The starting design was an antibody Fv, modelled with both variable domains against a type II toxin-antitoxin system RelE/ParE family toxin from Rhodospirillales. It sat across the toxin's strands and neighbouring loops and reached the start of a helix.

Target sequence: MKRPLPLLITETAQNDLADIWAFIAEDNHDAASRLIHEIGERFDPLCQNPEMGPKRDGLSPGLRVCIHRNYAIYYRIIPSGLVILRVLHGARDNTAQFDPK

Starting design: VH: DVQLQESGPSLVKPSQTLSLTCSVTGDSVTGQYWSWIRKFPGNRLEYMGYVTKSGSTYYNPSLKSRISITRDTSKNQYYLDLNSVTTEDTATYYCANGEFDYWGQGTLVTVSA VL: DIVLTQSPATLSVTPGNSVSLSCRASQSVSKFLHWYQQKSHESPRLLIKYASTRASGIPSRFSGSGSGTDFTLSINSVETEDFGMYFCQQLLYLPVTFGGGTKLEIK

This is the structural model for those sequences.
């Protein structure tokens, strides 16, 4: 078994997860917590097989995506590990979210 | 305990290919991502690219078609080739691991007619 | 490319005093910022990884803070072996980029 890449999470992605939790928790705290847990469970397979998510270089160089339910987990492979960049509702136009400014 | 050591020529003529070797001990060349970095006169550092565990590469767009990073798993080495060099490629070249906690000692390469 | 602006360019200090070095990123790099020391004719030495974690073997007088765009390397009670160049590095966006450096010199 190959060593999985270290998991790295940006502050923006952590805020994304908190925002998802808060939005759902207005109606159902248990459902919010289950969804965040499920999203988090997707990170381990990504670290073991980093190239499994399709490329989205059009949004940002090196960007990849993994879909869970209606949420897109955007990530990049950098020399030091696999970094979770954003977790967003999959129907949104996210072009401006990834452009360096 | 990982150790990295650069080797190769210290003088290259313009338009030639600069070729360097990084010898890795203490880990397998397939065990991490491995990087090339260079430092220009005047202390400006430039990240050049990396090779992954699977052998895939990333190259800085500033170097795009001129750079190639390869490896030889039997010798536990990885390599830098930089084509069509000019005097502006004069720099100290370093190899480093993916976490950047291990660096080679650096090798000065001068590009001069 | 992400620009890292280090200030000041040169910092003169008497040994025993404390200093702070600044690195500012052109956009947020989260905590994905490393600090290096480089003395003349040596390779870079990793001091602080991910903004605030000391690398193995680094004395406790070195510390890092910050996140997003503003980062600080602090050296408490500077020692004579601390003089040299200091660089910050962001590794969130490709290509990886480095700051222009701060030279720490004896006053």
């Amino acid at each position: 078994m190959k060593r999985p890449l270290p998991l790295l999470i940006t502050e923006t992605a952590q805020n994304d997860l908190a925002d998802i939790w808060a939005f759902i928790a207005e109606d159902n705290h248990d459902a919010a917590s289950r969804l965040i847990h499920e999203i988090g469970e997707r990170f381990d397979p990504l670290c073991q097989n980093p190239e499994m998510g399709p490329k989205r270089d059009g949004l940002s160089p090196g960007l990849r995506v993994c879909i869970h339910r209606n949420y897109a987990i955007y990530y990049r492979i950098i020399p030091s590990g696999l970094v979770i960049l954003r977790v967003l509702h999959g129907a949104r136009d996210n072009t401006a979210q990834f452009d360096p400014k | 305990d990982v150790q990295l050591q650069e080797s190769g020529p210290s003088l290259v003529k313009p338009s030639q290919t600069l070729s360097l070797t990084c010898s890795v001990t203490g880990d397998s060349v397939t065990g991490q991502y491995w990087s090339w970095i260079r430092k220009f006169p005047g202390n400006r550092l430039e990240y050049m690219g990396y090779v992954t565990k699977s052998g895939s590469t990333y190259y800085n767009p500033s170097l795009k078609s001129r750079i190639s990073i390869t490896r030889d798993t039997s010798k536990n080495q990885y390599y830098l080739d930089l084509n069509s060099v000019t005097t502006e490629d004069t720099a100290t070249y370093y190899c480093a691991n993916g976490e950047f906690d291990y660096w080679g000692q650096g090798t000065l390469v001068t590009v001069s007619a | 490319d992400i620009v890292l602006t280090q200030s000041p360019a040169t910092l003169s200090v008497t040994p025993g005093n404390s200093v702070s070095l600044s690195c500012r990123a052109s956009q947020s790099v989260s905590k994905f910022l490393h600090w290096y020391q480089q003395k003349s004719h040596e390779s870079p030495r990793l001091l602080i990884k991910y903004a605030s974690t000391r690398a193995s073997g680094i004395p406790s007088r070195f510390s890092g803070s910050g996140s997003g765009t503003d980062f600080t390397l602090s050296i408490n009670s500077v020692e004579t072996e601390d003089f040299g160049m200091y660089f910050c590095q962001q590794l969130l966006y490709l290509p990886v980029t480095f700051g222009g450096g701060t030279k720490l010199e004896i006053k």

The structures and outcomes described here are all computed predictions, and none has been tested by experiment. Numbering runs sequentially along each chain and follows no antibody scheme. Binder residues are marked VH or VL, and unmarked residues belong to the target.

VH Y33, Y47, Y50 and F100 gathered around the target's P79, while the backbone of VH G98 hydrogen-bonded to S80. The target's R3 formed a salt bridge with VH D27 and hydrogen bonds with VH G31 and VH K53. On the strands, VL F32 lay against L8, T10, I78 and V83, accompanied by VL Y50, L91, L92 and L94. VL S67 hydrogen-bonded to E11, and VL Q27 reached P100 and K101. Each mutant was made from, and compared with, the best design so far, called the incumbent.

For VH F100→Y with VL Y50→N, the predicted change in binding was a decrease. VH F100 had rested on P79 and VL Y50 on L8. Adding a hydroxyl to one ring and exchanging the other for a small amide may have weakened these nonpolar contacts, but the mutant could not be placed reliably, and neither replacement was tested alone.

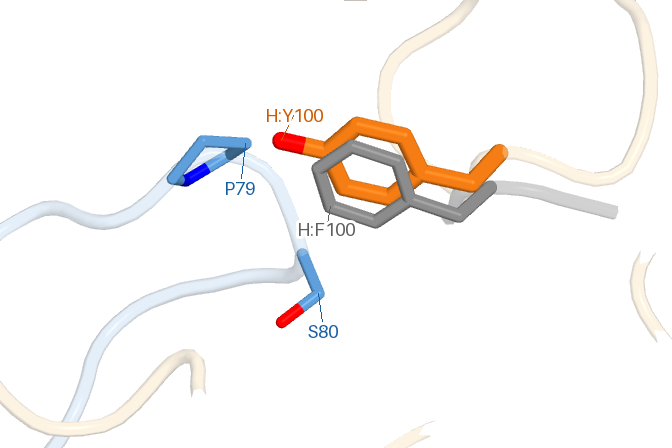
VH F100→Y beside P79 and S80, with the old side chain in gray, the new one in orange and target residues in blue. Here and below, any dashes link polar atoms that lie close in one sampled model; the text follows the consensus of the predictions, so the two can differ.

Assessed with VH S35→F and VL S30→Y, the binder was predicted to underperform the incumbent. VH S35 had only grazed P79, as VL S30 had T10 and E11. No dependable structure emerged, so crowding by the new rings remained only a possibility.

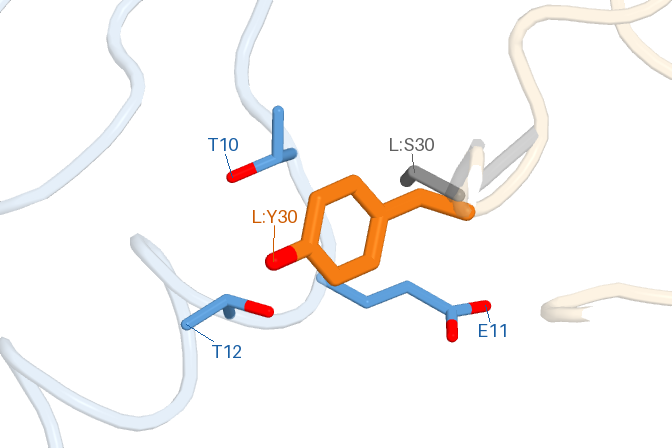
VL S30→Y, laid onto the earlier design's pose, near the target's T10, E11 and T12.

VH G31→L together with VH S35→T was judged by the model as likely to harm binding. VH G31 had bonded to R3 through its backbone, and VH S35 lay at the edge of P79. Both replacements added bulk, and leucine permits fewer backbone shapes than glycine, but with the mutant's placement uncertain the cause stayed open.

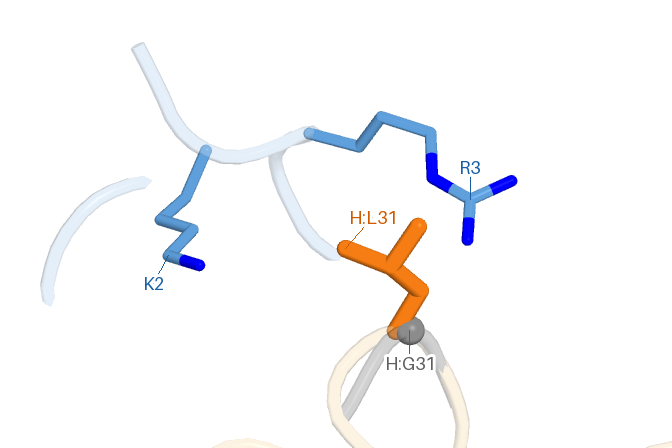
VH G31→L, laid onto the earlier design's pose, near the target's K2 and R3.

The mutant carrying VH Y50→I and VL Y93→W was expected to bind less avidly than the incumbent. VH Y50 had been one of the rings around P79, whereas VL Y93 had merely brushed R76 and F98. Aromatic faces pair well with proline, so losing one was a plausible cost, although the new contacts could not be established and the tryptophan might also have been responsible.

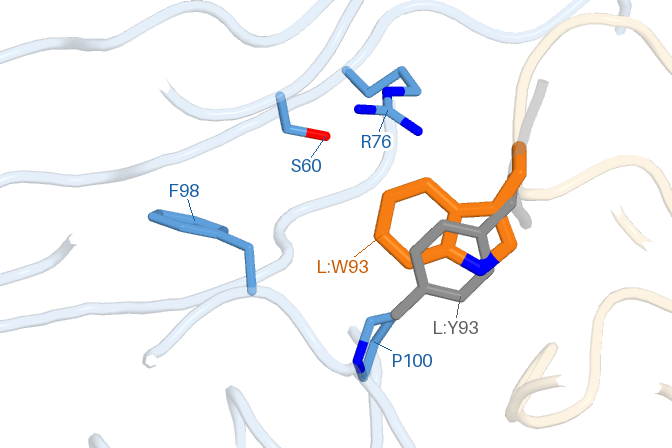
VL Y93→W with the target's S60, R76, F98 and P100.

The predicted affinity of the VL F32→I mutant sank below the incumbent's. The phenylalanine had spanned L8, T10, I78 and V83, and with isoleucine no trustworthy binding geometry was found. Both residues are hydrophobic, so this single replacement suggested that the patch needed the reach and flat shape of a ring. The starting design remained the incumbent.

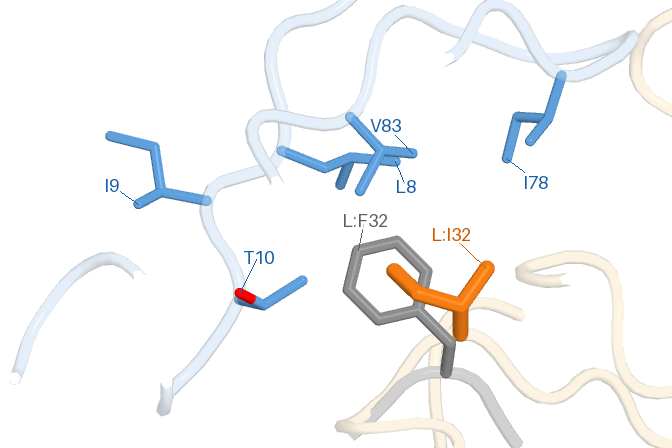
VL F32→I with the target's L8, T10, I78 and V83.

For VH G31→S with VH K53→Q, the computed change in binding was a large increase. VH S31 maintained a hydrogen bond to R3. VH Q53 kept the lysine's bond to the R3 backbone and also settled against K2. Removing a positive charge beside two basic target residues may have eased repulsion, though the pairing left the credit unassigned. The gain came despite the loss of packing between VL Q27 and P100, VL L92 and L85, and VL L94 and R76. Both replacements were carried forward.

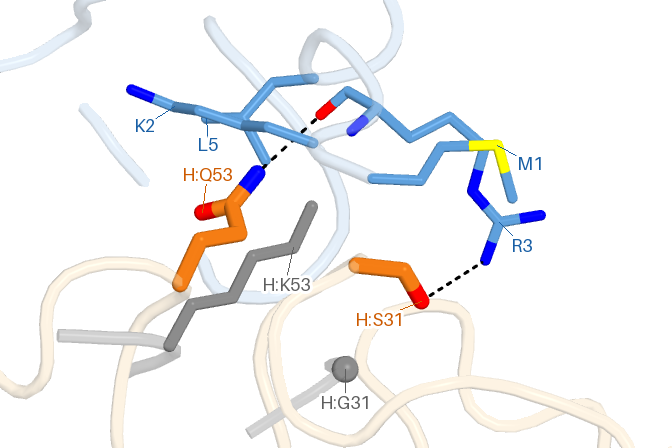
VH K53→Q and VH G31→S with the target's M1, K2, R3 and L5.

With VH D27→Q and VL F32→Y, the binder was predicted to fall far short of the new incumbent. The salt bridge to R3 disappeared, VH Q27 found no lasting partner, and VH S31 also lost its hydrogen bond to R3. VL Y32 still met L8, T10 and V83 but no longer I78. Either the looser hold on the arginine or the hydroxyl on a largely nonpolar patch could have contributed.

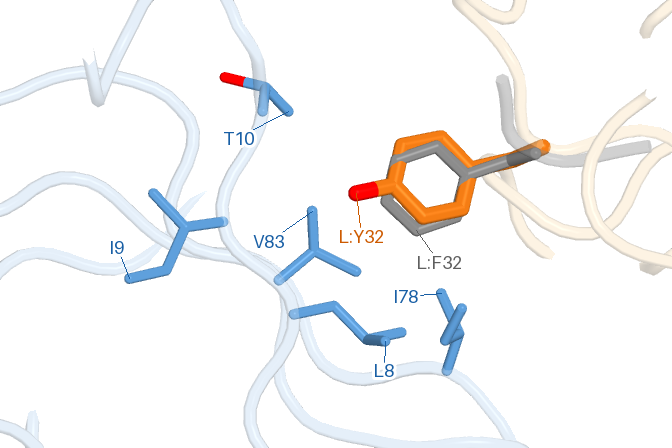
VL F32→Y with the target's L8, T10, I78 and V83.

VL S30→D was modelled as likely to benefit binding. In the incumbent, the serine had leaned on P100. The aspartate instead lay against T10 and E11 and hydrogen-bonded to the E11 backbone. Aspartate often accepts bonds from exposed backbone amides at the start of a helix, which may have outweighed the nearby negative charge of E11. This replacement joined the incumbent.

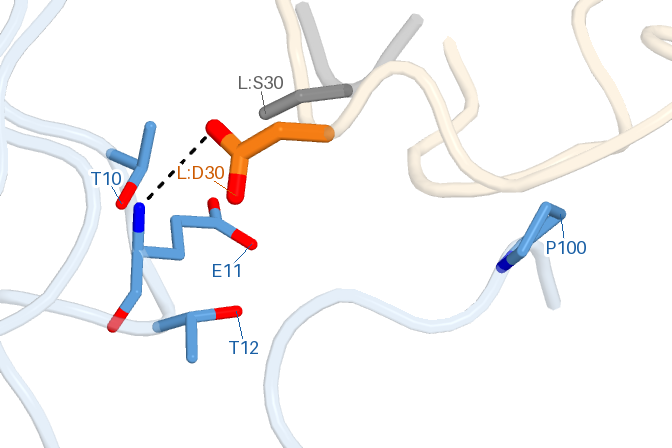
VL S30→D with the target's T10, E11, T12 and P100.

The mutant combining VH S31→G and VH Y33→E was expected to bind about as avidly as the incumbent, and was not kept. VH S31 had bonded to R3 through its backbone, while the restored glycine hardly reached it. VH Y33 had covered L5, I77 and P79, while the glutamate only skimmed L5 and P79. VH Q53 gained contact with R3, perhaps compensating, but the contacts did not fully explain why so little changed.

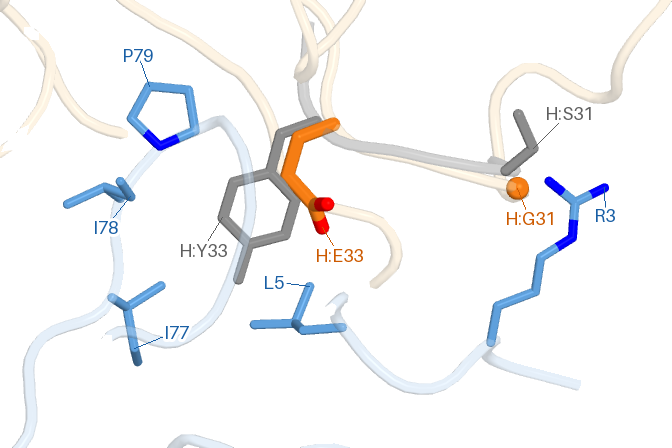
VH Y33→E and VH S31→G with the target's R3, L5, I77 and P79.

The modelled affinity of the VH S31→N mutant stayed roughly level with the incumbent's. Asparagine rested against R3 in place of the backbone hydrogen bond. Serine was retained, but it did not appear essential. That hinted, without proving it, that VH K53→Q had supplied much of the earlier large gain.

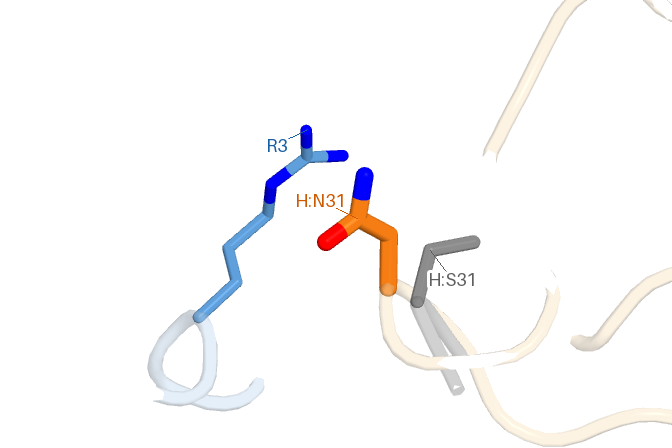
VH S31→N beside the target's R3.

For VL L94→I, the predicted change in binding was essentially none. The leucine had made only glancing contact with I77 and P79, and the isoleucine lay against R76. An added contact evidently did not guarantee an advantage, and leucine stayed.

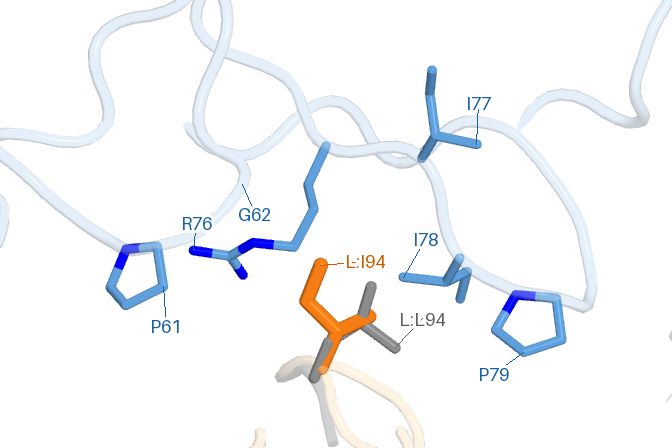
VL L94→I with the target's R76, I77, I78 and P79.

Assessed with VH S35→K and VL L91→F, the binder was predicted to underperform the incumbent by a wide margin. VH S35 had scarcely met P79, VL L91 had sat against I78, and the mutant had no reliable bound arrangement. A long charged side chain or a larger ring may not have fitted. Every mutant enlarging VH S35 had lost ground, but always with a second replacement that could have been the cause.

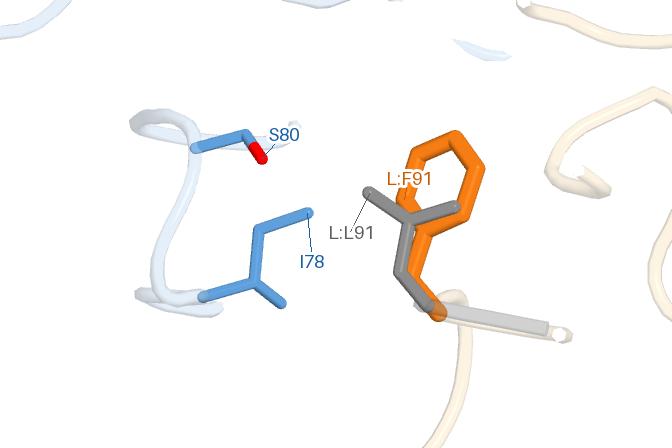
VL L91→F, laid onto the earlier design's pose, near the target's I78 and S80.

VL D30→I was, by prediction, likely to be detrimental to binding. Isoleucine touched T10 and P100 but gave up E11 and its backbone hydrogen bond, while VH Y47 lost contact with P79. Removing the like-charge pairing had therefore brought no net benefit, supporting the inference that the aspartate's hydrogen bond was worth its electrostatic cost.

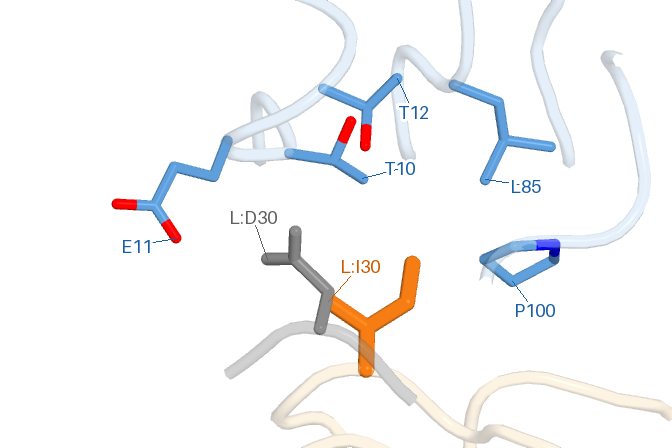
VL D30→I with the target's T10, E11, T12 and P100.

The VH G98→S mutant was expected to bind much as the incumbent did. Serine kept one backbone hydrogen bond to S80 but lost the one joining the two main chains. A small side chain seemed tolerable here, although it offered no gain and was not adopted.

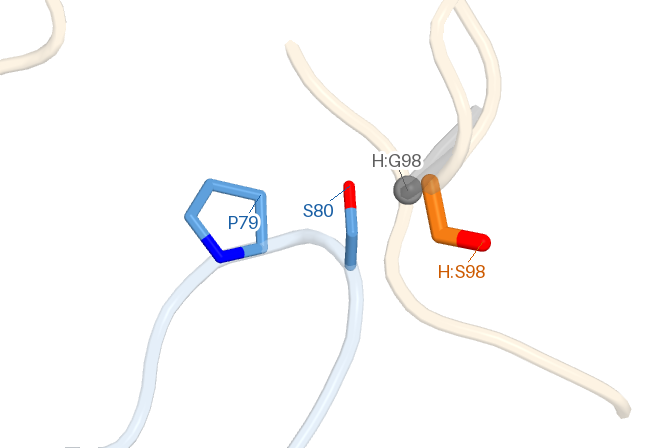
VH G98→S beside the target's P79 and S80.

With VH Y50→R and VH S56→Y, the computed affinity sank far below the incumbent's. VH R50 lost the tyrosine's contact with P79 and only just reached I77, and VH G98 lost a hydrogen bond to S80. VH Y56 pressed against E51, which the serine had barely met. VL Y50 also gained a hydrogen bond to S80, while VL L92 met V83 and VL L94 met R76, yet these additions did not rescue the mutant. Both mutants lacking VH Y50 had fared worse, pointing to a role for its ring, though neither isolated it.

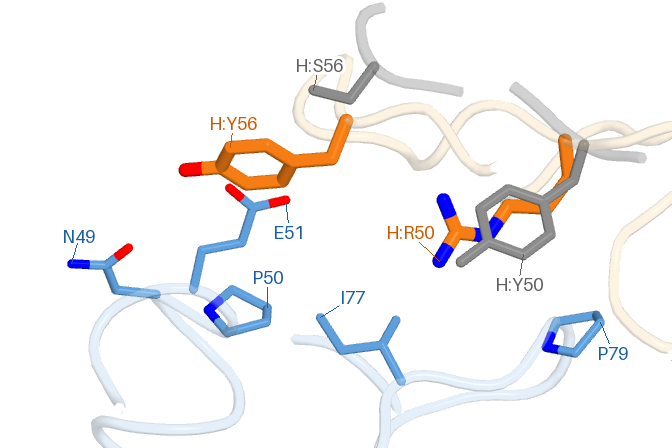
VH Y50→R and VH S56→Y with the target's E51, I77 and P79.

The best design overall carried VH G31→S, VH K53→Q and VL S30→D. It was predicted to bind far better than the starting design, and its interface was modelled with confidence.

Final design: VH: DVQLQESGPSLVKPSQTLSLTCSVTGDSVTSQYWSWIRKFPGNRLEYMGYVTQSGSTYYNPSLKSRISITRDTSKNQYYLDLNSVTTEDTATYYCANGEFDYWGQGTLVTVSA VL: DIVLTQSPATLSVTPGNSVSLSCRASQSVDKFLHWYQQKSHESPRLLIKYASTRASGIPSRFSGSGSGTDFTLSINSVETEDFGMYFCQQLLYLPVTFGGGTKLEIK

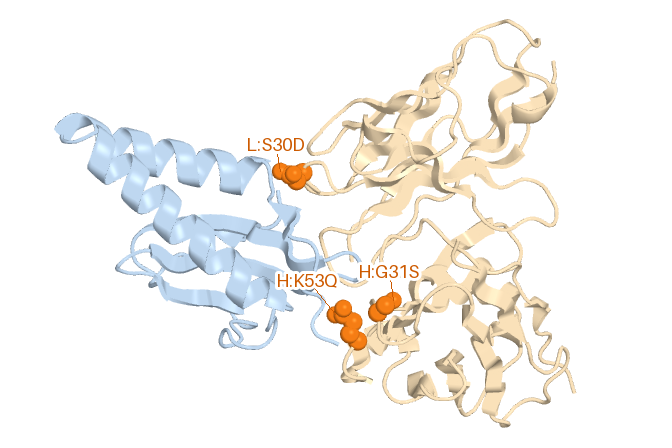
The whole final complex, with the target in pale blue, the binder in pale orange and the side chains that differ from the start as orange spheres.

Taken together, the predictions favored a nonpolar centre with well-matched polar edges. Around the target's P79, the best design kept the rings of VH Y33, Y47, Y50 and F100, joined by VL V96, with the VH G98 backbone bonded to S80. On the strands, the predictions favored phenylalanine at VL 32, supported by VL L91 on I78, VL L92 on L85 and VL Y93 on R76. Near the basic K2 and R3, they favored designs with neutral glutamine at VH 53 and aspartate retained at VH 27, although its salt bridge was not among the final contacts. At the start of the helix, they preferred aspartate at VL 30, bonded to the E11 backbone, over serine or isoleucine.

VH 31, VH 33, VH 98 and VL 94 each tolerated some change without gain. The clearest things to avoid were isoleucine at VL 32 or VL 30. With less certainty, because the replacements came in pairs, the predictions also disfavored removing the VH Y50 ring, neutralizing VH D27, adding a hydroxyl to VH F100 or VL F32, and enlarging VH S35 or VL L91.